The surface that this minibinder covers is a set of beta strands and their adjoining loops on a DUF11 domain-containing protein from Streptomycetaceae. The sequence shown may be a single domain of that protein.

Target: MSIGRRGWWRIGIAAALCVAGTGTAAVASGEAPAGVRPAVSADEQRAPNSEDGLQVVSVSVDRTKVRGLTVVRALLANLGPNPVTDRFTATVRLPKGVTVEGRIFPDDCRLDDRGRELTCRFRKGLGLRRTATVLVPLRVADDVRPGQRLAGTVSLQDPDHPTRSAPTRAYTIDVQ

Starting binder, 69 residues: MLYRITIKIEIDGKIHTKKKIVYVEDDDVSNLESILEKLAIKGVWKILEEFLKENLDVESFSLEPKKLD

The two are predicted to dock like this:
């Protein structure tokens, strides 16, 4: 991976500036095969929980093939009204049929023995209207059939409210 | 409506910041969650993914939208 530092300067500036122009179409294109949308996963979109602060804003996974690679991308946010001052945890539940393959972000993640539950602890809390990110690179197993949809979840545990129901958002991996 | 998106990436204990003003045309933009989804952050994921591929020590990565009135 030869040019990363030079690419970092160039890519960080140019790519960030261009993202806004493609957003609406790109969000919609994550739907069913051939561009058919899974209703934008309406069941996965929730009104903000103003009492919790922490929310899973979106979870997106690019469509891939059997034996293909993809990435679970979760955007997390503190929607208020209070900051989360201590380290918090995101839990990614992975469906049968995938394995983690590649570098996970953040760097403090632990996968259980069955390869189903990934627990990631963030270094710090999360201030009001701030975001955090989880990236989980995955390989689709070769015994998964084309046309299958593999389901998982992303949830958050707020250290200030350890007994509260964890904010959760479902996702699907479309295998083609 | 205009939003300022602040992108912060922490590498080797240093925070690198980039700001971009974007226009979001939507009747229901009062909800932060909906705004973040609509900002089409897919390209921003690619920035983080490229840093991780290059074995840079990325410690944190965040997006901070602010409505500009």
């Amino acid at each position: 991976m030869s040019i990363g530092r030079r690419g970092w300067w160039r890519i960080g500036i140019a790519a960030a500036l261009c993202v806004a122009g493609t957003g609406t179409a790109a969000v919609a294109s994550g739907e069913a095969p051939a561009g058919v949308r899974p209703a934008v996963s309406a069941d996965e979109q929730r009104a903000p929980n103003s009492e919790d602060g922490l929310q899973v804003v979106s979870v997106s996974v690019d469509r891939t093939k059997v034996r293909g690679l993809t990435v679970v991308r979760a955007l997390l946010a503190n929607l208020g009204p209070n900051p989360v001052t201590d380290r918090f945890t995101a839990t990614v539940r992975l469906p049968k049929g995938v394995t983690v393959e590649g570098r996970i972000f953040p760097d403090d993640c632990r996968l259980d023995d069955r390869g189903r539950e990934l627990t990631c602890r963030f270094r710090k809390g999360l201030g009001l209207r701030r975001t955090a990110t989880v990236l989980v690179p995955l390989r689709v197993a070769d015994d998964v059939r084309p046309g299958q949809r593999l389901a998982g979840t992303v949830s958050l545990q707020d250290p200030d409210h350890p007994t509260r129901s964890a904010p959760t958002r479902a996702y699907t991996i479309d295998v083609q | 409506m205009l939003y300022r998106i602040t992108i912060k990436i922490e590498i080797d204990g240093k925070i690198h910041t980039k700001k971009k003003i974007v226009y979001v045309e939507d009747d229901d933009v009062s909800n932060l969650e909906s705004i973040l989804e609509k900002l089409a952050i897919k390209g921003v994921w690619k920035i983080l993914e490229e840093f991780l591929k290059e074995n840079l020590d990325v410690e944190s990565f965040s997006l901070e939208p602010k409505k500009l009135d």

All structures and binding effects here come from a computer model, with nothing measured in the lab. Each step alters the template, meaning the best design so far. The first template is the starting binder, which the model cannot place on the target with confidence.

## Step 1: Glu49 to Tyr

Problem: What does replacing Glu49 with Tyr do in the binder's second helix?

Solution: Predicted affinity is about the same, so the template stays. Neither version settles reliably on the target, leaving no contacts to compare.

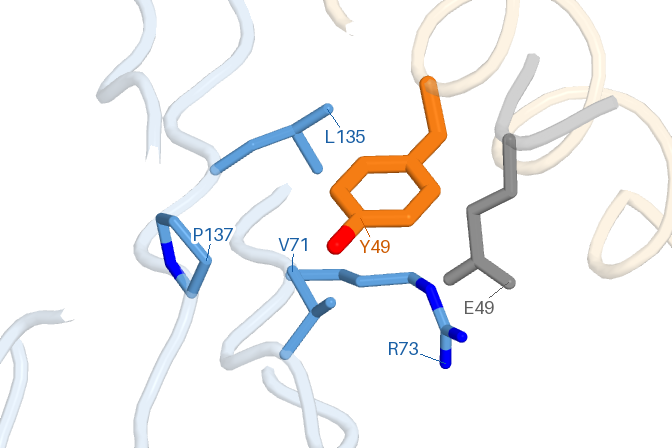
Glu49 to Tyr, with the old side chain gray, the new one orange, and target residues Val71, Arg73, Leu135 and Pro137 blue. Each close-up shows one of several predicted models, with close polar atoms joined by dashes; the text goes by what most predictions agree on, which may be fewer bonds.

## Step 2: Leu56 to Ile

Problem: Does Leu56 to Ile, in a binder loop, matter?

Solution: Predicted binding is stronger, and Ile56 joins the template. The model now places the binder, with Ile56 grazing target Arg103. So faint a contact hardly explains the gain.

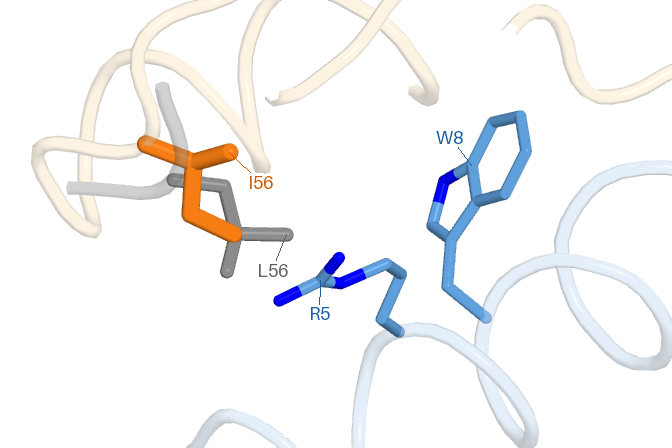
Leu56 to Ile, with target Arg5 and Trp8.

## Step 3: Glu59 to Ile

Problem: How does Glu59 to Ile fare in the binder's third strand?

Solution: Predicted affinity is far lower, and Glu59 stays. The glutamate rests against target Arg123 and forms a salt bridge with it, whereas with Ile the binder's placement becomes uncertain. An acidic side chain probably suits this positive neighbor better than a branched hydrocarbon.

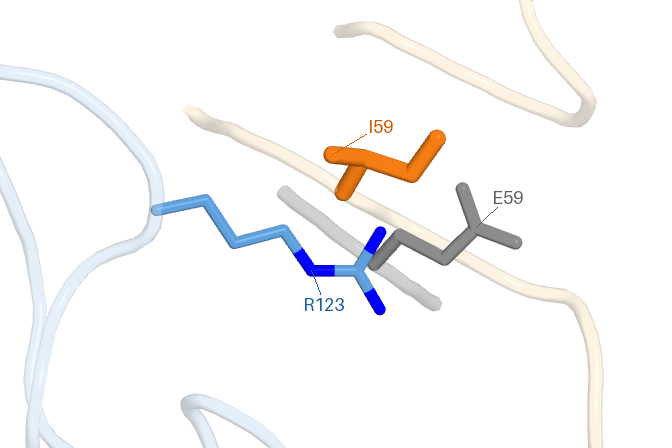
Glu59 to Ile, with target Arg123.

## Step 4: Phe61 to Thr, Ser62 to Val

Problem: What if that strand takes Phe61 to Thr and Ser62 to Val together?

Solution: By the model, this variant is far less likely to bind, and it is dropped. In the template, Phe61 brushes target Phe105, Thr131, Ala132 and Thr133, while Ser62 lies against Thr131. The variant has no dependable position, and neither replacement can be blamed separately.

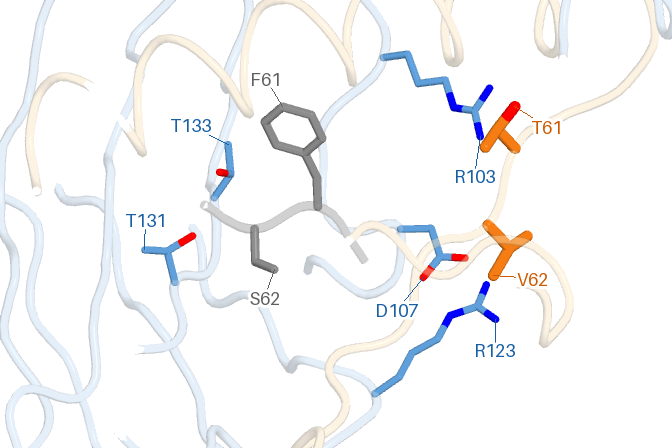
Phe61 to Thr and Ser62 to Val, overlaid on the earlier pose, with target Arg103, Asp107, Arg123, Thr131 and Thr133.

## Step 5: Glu33 to Ala, Lys42 to Glu

Problem: What comes of Glu33 to Ala plus Lys42 to Glu in the binder's first helix?

Solution: Predicted affinity is higher, and both are carried forward. Glu33 contacts target Val57 and Leu79 and pairs with Arg169, while Ala33 only skims Val57. Glu42 meets target Ala20, where Lys42 has no lasting partner.

The binder also shifts, bringing its Pro65 against target Arg129 and separating its Asp57 from the similarly charged target Asp107. Binder Leu32 leaves target Leu79, and binder Leu52 loses a backbone hydrogen bond to target Arg103. Reduced repulsion may contribute, but neither replacement can claim the credit alone.

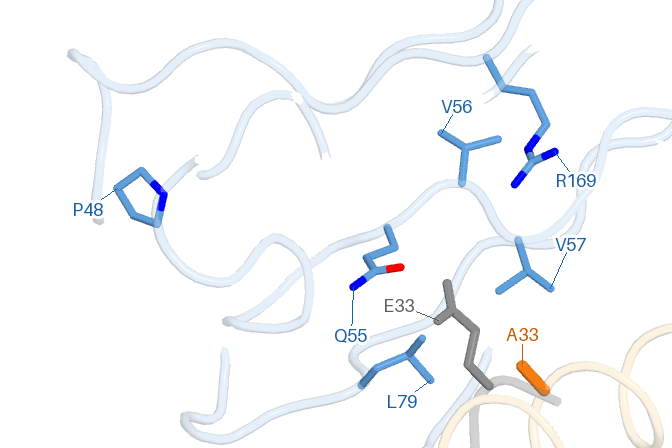
Glu33 to Ala, with target Pro48, Gln55, Val56, Val57, Leu79 and Arg169.

## Step 6: Glu49 to Tyr

Problem: How does Glu49 to Tyr behave in the current template?

Solution: It is expected to hurt, so Glu49 remains. The glutamate forms a salt bridge with target Arg73 and touches Leu135. Tyrosine instead meets target Val71 as the binder moves, which apparently does not repay the lost charge pair.

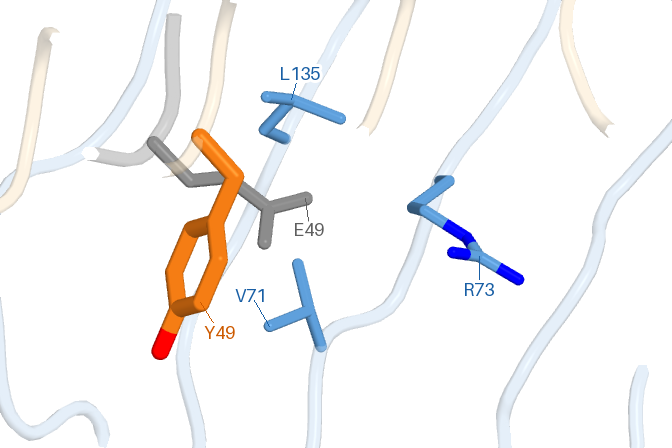
Glu49 to Tyr, with target Val71, Arg73 and Leu135.

## Step 7: Glu42 to Leu

Problem: What is the effect of Glu42 to Leu in the first helix?

Solution: Predicted binding is essentially unchanged, and the template keeps Glu42. Contact with target Ala20 gives way to light touches on Gly23 and Val27. Binder Leu32 and Leu36 gain contacts while Pro65 loses one, so the changes may offset each other.

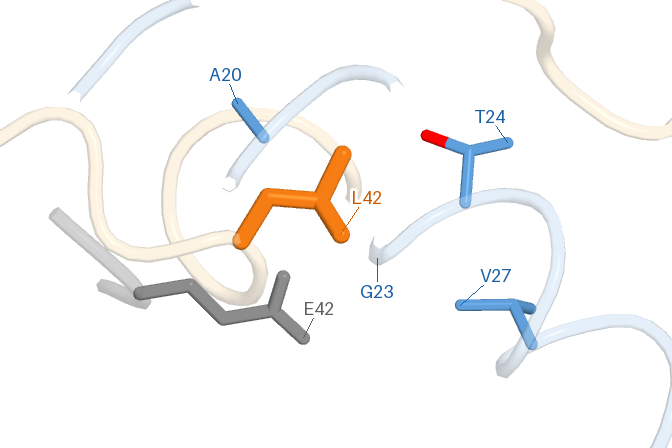
Glu42 to Leu, with the old binder overlaid on the new pose beside target Ala20, Gly23, Thr24 and Val27.

## Step 8: Glu49 to Asp

Problem: Glu49 to Asp keeps the charge on a shorter side chain. What follows?

Solution: Predicted binding is much weaker, and the replacement is discarded. Where Glu49 engages target Arg73 and Leu135, the Asp variant cannot be placed reliably. Together with the tyrosine result, this suggests that the position needs both negative charge and reach.

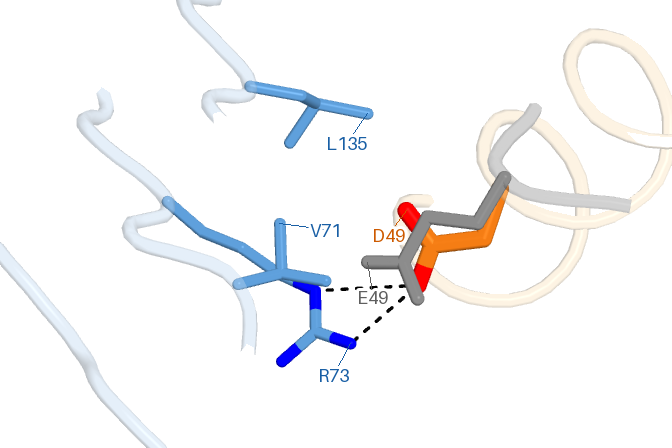
Glu49 to Asp, with target Val71, Arg73 and Leu135.

## Step 9: Tyr3 to Glu

Problem: What does Tyr3 to Glu do in the binder's first strand?

Solution: Predicted affinity holds roughly level, so Tyr3 stays. A glancing contact with target Arg129 becomes a salt bridge. However, the binder shifts, putting its positive Lys67 against that arginine and breaking the backbone hydrogen bond between its Leu63 and target Thr131. Those costs may cancel the benefit.

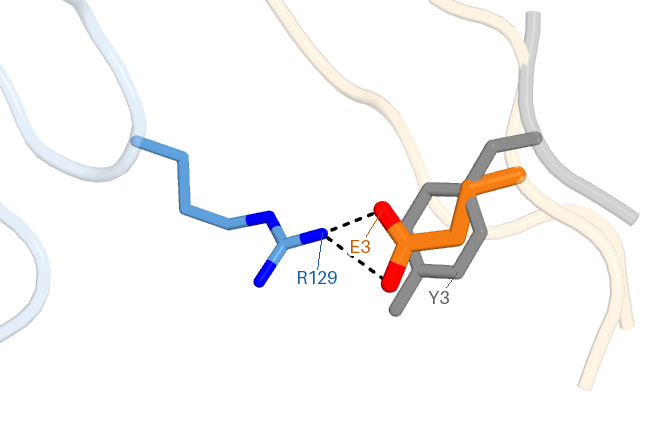
Tyr3 to Glu, with target Arg129.

## Step 10: Gly43 to Lys

Problem: How does the loop between the binder's helices respond to Gly43 to Lys?

Solution: The model rates this variant less likely to bind, and Gly43 remains. Glycine lightly touches target Ala16, while lysine finds no consistent partner. In the altered pose, binder Glu59 gains contact with target Arg123 and binder Ile47 leaves target Gly12. The turn may depend on glycine's small size or flexibility.

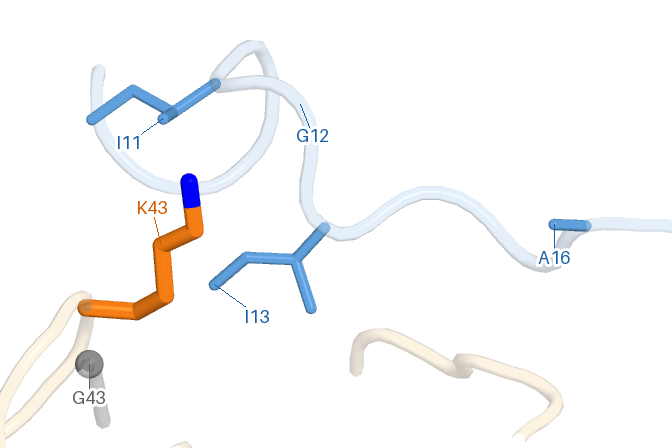
Gly43 to Lys, with target Ile11, Gly12, Ile13 and Ala16.

## Step 11: Leu63 to Asn

Problem: What happens with Leu63 to Asn in the third strand?

Solution: Predicted affinity is much lower, leaving the template as it is. Leu63 sits against target Thr131 and bonds to it backbone to backbone, as paired strands do. With Asn, the model finds no convincing placement. Asparagine has the same backbone groups, so leucine's hydrophobic side chain probably helps hold them in position.

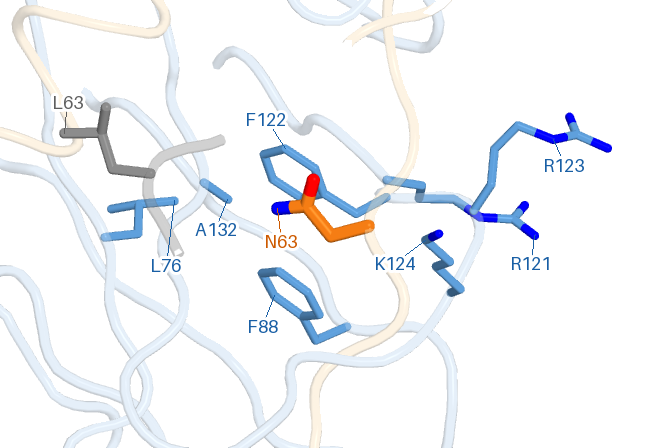
Leu63 to Asn, overlaid on the earlier pose, with target residues including Leu76, Phe88, Phe122 and Ala132.

## Step 12: Phe51 to Leu

Problem: Where does Phe51 to Leu, in the second helix, lead?

Solution: It is expected to help, and Leu51 enters the template. Phe51 leans on target Trp8, whereas Leu51 has no persistent target contact. The binder shifts, and its Ser62 gains a hydrogen bond to the backbone of target Thr131. Binder Lys18 releases target Trp9 and Ile13, and binder Ile47 releases Gly12. The gain may come from better seating along the target strand.

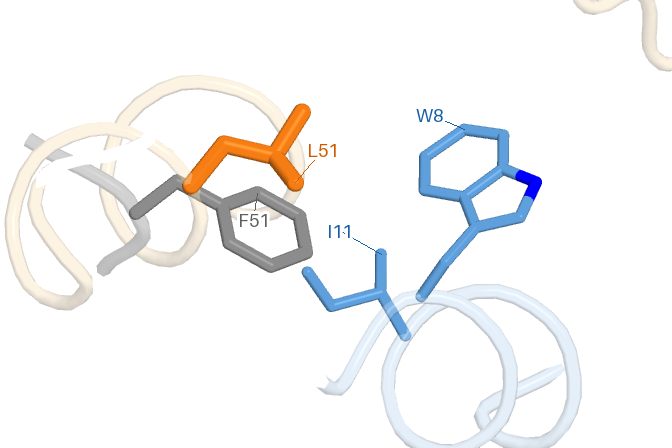
Phe51 to Leu, with target Trp8 and Ile11.

## Step 13: Glu59 to Ile

Problem: With Leu51 in place, what does Glu59 to Ile do?

Solution: Predicted binding is far weaker, so Glu59 is retained. Both side chains touch target Arg123, but the binder moves and loses the hydrogen bond from its Ser62. Glu59 shows no salt bridge in this template, though looser electrostatic attraction may still favor it.

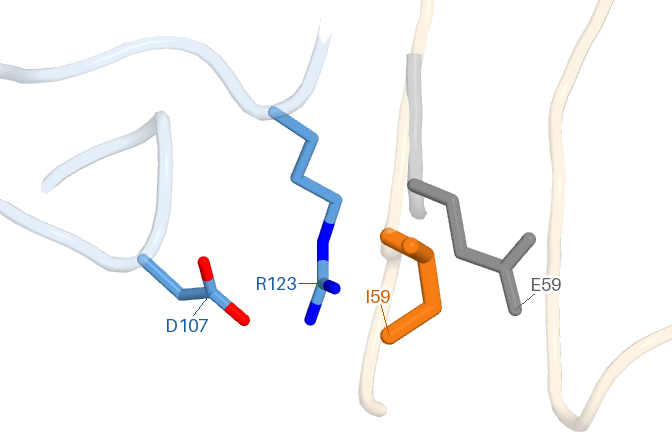
Glu59 to Ile, with target Asp107 and Arg123.

## Step 14: Gly43 to Ile

Problem: What about Gly43 to Ile, a hydrophobic residue between the helices?

Solution: Predicted affinity is lower, and the template stands. Neither residue steadily contacts the target, yet the pose changes and binder Trp45 loses its contact with target Ser60 and its hydrogen bond to Thr133. As with lysine, a side chain here may distort the turn.

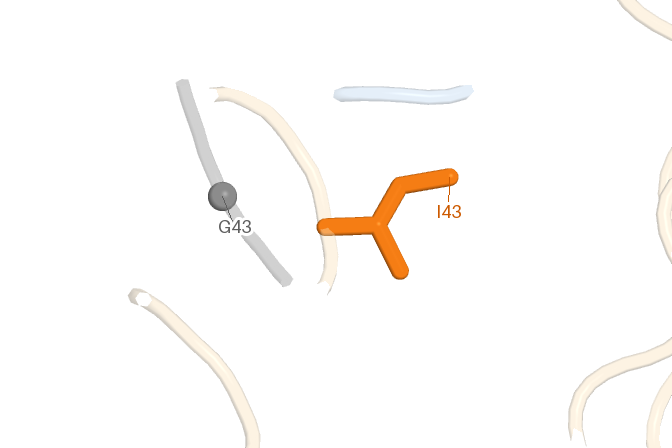
Gly43 to Ile, with the old binder overlaid on the new pose and no target residue near enough to draw.

## Step 15: Ile41 to Asp

Problem: Does Ile41 to Asp in the first helix make a difference?

Solution: It is expected to hurt and is not kept. Neither side chain has a regular target partner, but binder Trp45 again loses its links to target Ser60 and Thr133, while binder Leu36 gains contact with Thr131. Aspartate is a poor helix former and may disturb the support for Trp45.

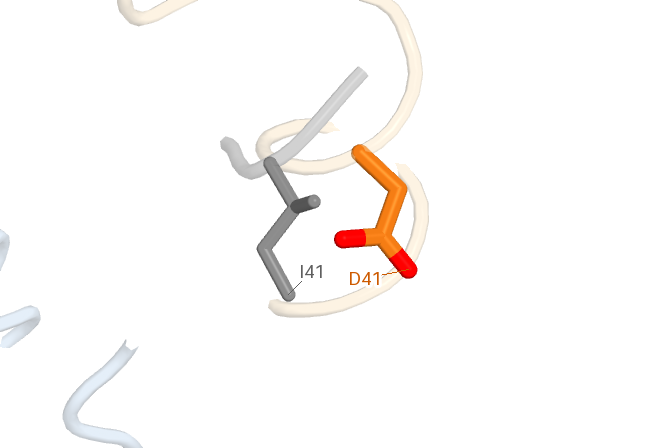
Ile41 to Asp, with the old binder overlaid on the new pose and no target residue within drawing range.

## Step 16: Leu63 to Pro

Problem: How does the third strand take Leu63 to Pro?

Solution: The variant is much less likely to bind, by the model, and Leu63 stays. Leucine's pairing with target Thr131 gives way to an uncertain pose. Proline lacks a backbone amide hydrogen and fits poorly in strands, which plausibly compounds the loss of leucine's side chain.

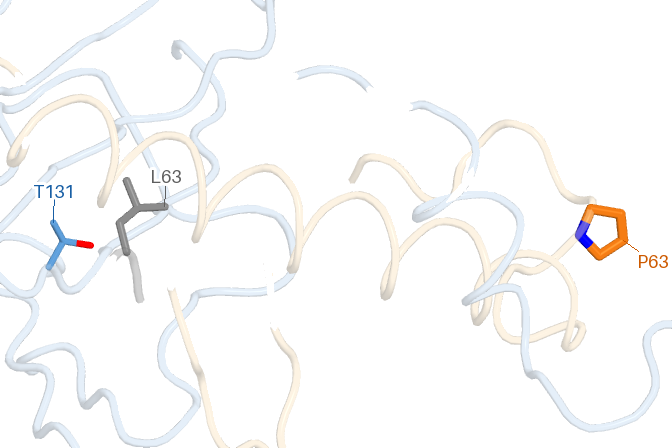
Leu63 to Pro, overlaid on the earlier pose, with target Thr131.

## Step 17: Gly43 to Ile, Glu59 to Ile

Problem: What results from combining Gly43 to Ile with Glu59 to Ile?

Solution: Predicted affinity is far lower, and neither is adopted. Position 43 still lacks a stable partner, and position 59 still touches target Arg123. Binder Trp45 loses the same links as in step 14, and binder Asp57 trades its salt bridge with target Arg103 for proximity to negative Asp107. A new contact between binder Leu36 and target Thr131 apparently cannot compensate.

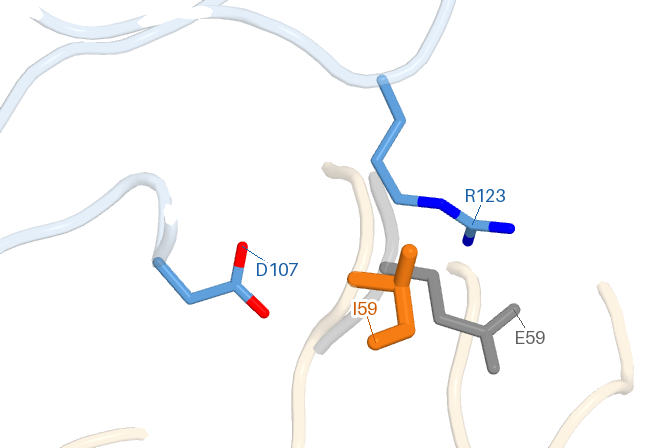
Glu59 to Ile, with the old binder overlaid on the new pose beside target Asp107 and Arg123.

## Step 18: Leu63 to Lys

Problem: What does Leu63 to Lys, a long, charged side chain, bring?

Solution: Predicted binding is much weaker, and Leu63 is kept. The template's backbone pairing with target Thr131 is replaced by no trustworthy placement at all. Alongside Asn and Pro, this suggests a need for a hydrophobic residue that also suits a strand.

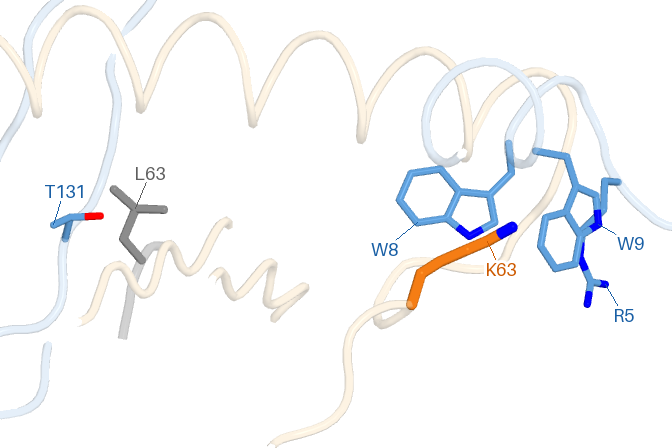
Leu63 to Lys, overlaid on the earlier pose, with target Arg5, Trp8, Trp9 and Thr131.

## What this target wants

The best design is the template from step 12, carrying Glu33 to Ala, Lys42 to Glu, Phe51 to Leu and Leu56 to Ile. Its predicted binding is far stronger than the starting binder's, and the model is confident in its interface.

Final binder: MLYRITIKIEIDGKIHTKKKIVYVEDDDVSNLASILEKLAIEGVWKILEELLKENIDVESFSLEPKKLD

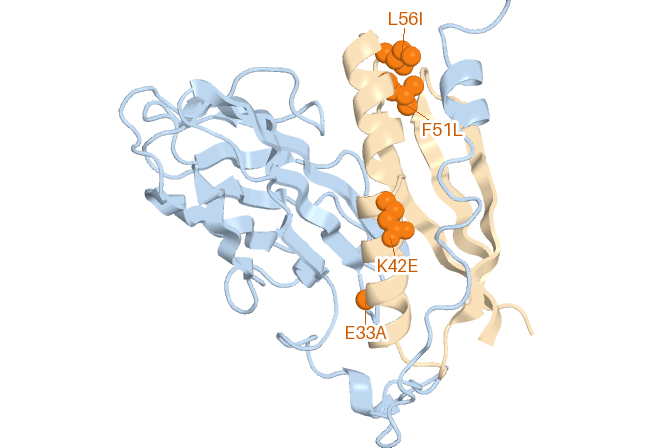
The final complex, with the target pale blue, the binder pale orange and the side chains that differ from the start as orange spheres.

The predictions favor a binder strand paired with the target's backbone at Thr131, with leucine at binder position 63 and Phe61 and Ser62 retained beside it. The binder's second helix supplies hydrophobic bulk: Trp45 spreads over target Ser60, Arg73, Ala74, Leu75, Thr133 and Leu135, while binder Leu48 and Leu52 cover target Phe105. These helix residues are never replaced, so their importance is inferred from the modelled structure.

Around this core, the predictions favor acidic residues facing positive ones, especially binder Glu49 at target Arg73 and binder Glu59 at target Arg123. Binder Glu10, Asp12, Asp57 and Glu64 form further modelled salt bridges with target Lys124, Arg6, Arg103 and Arg130, respectively, although adding one at Arg129 brings no net gain.

Within the binder, the model disfavors shortening Glu49 or making it aromatic, Ile at position 59, and Asn, Lys or Pro at position 63. It also prefers Ile41, Gly43, Leu51 and Ile56 to the alternatives tried. These residues make little or no side-chain contact with the target, and probably matter through how they position the rest of the interface.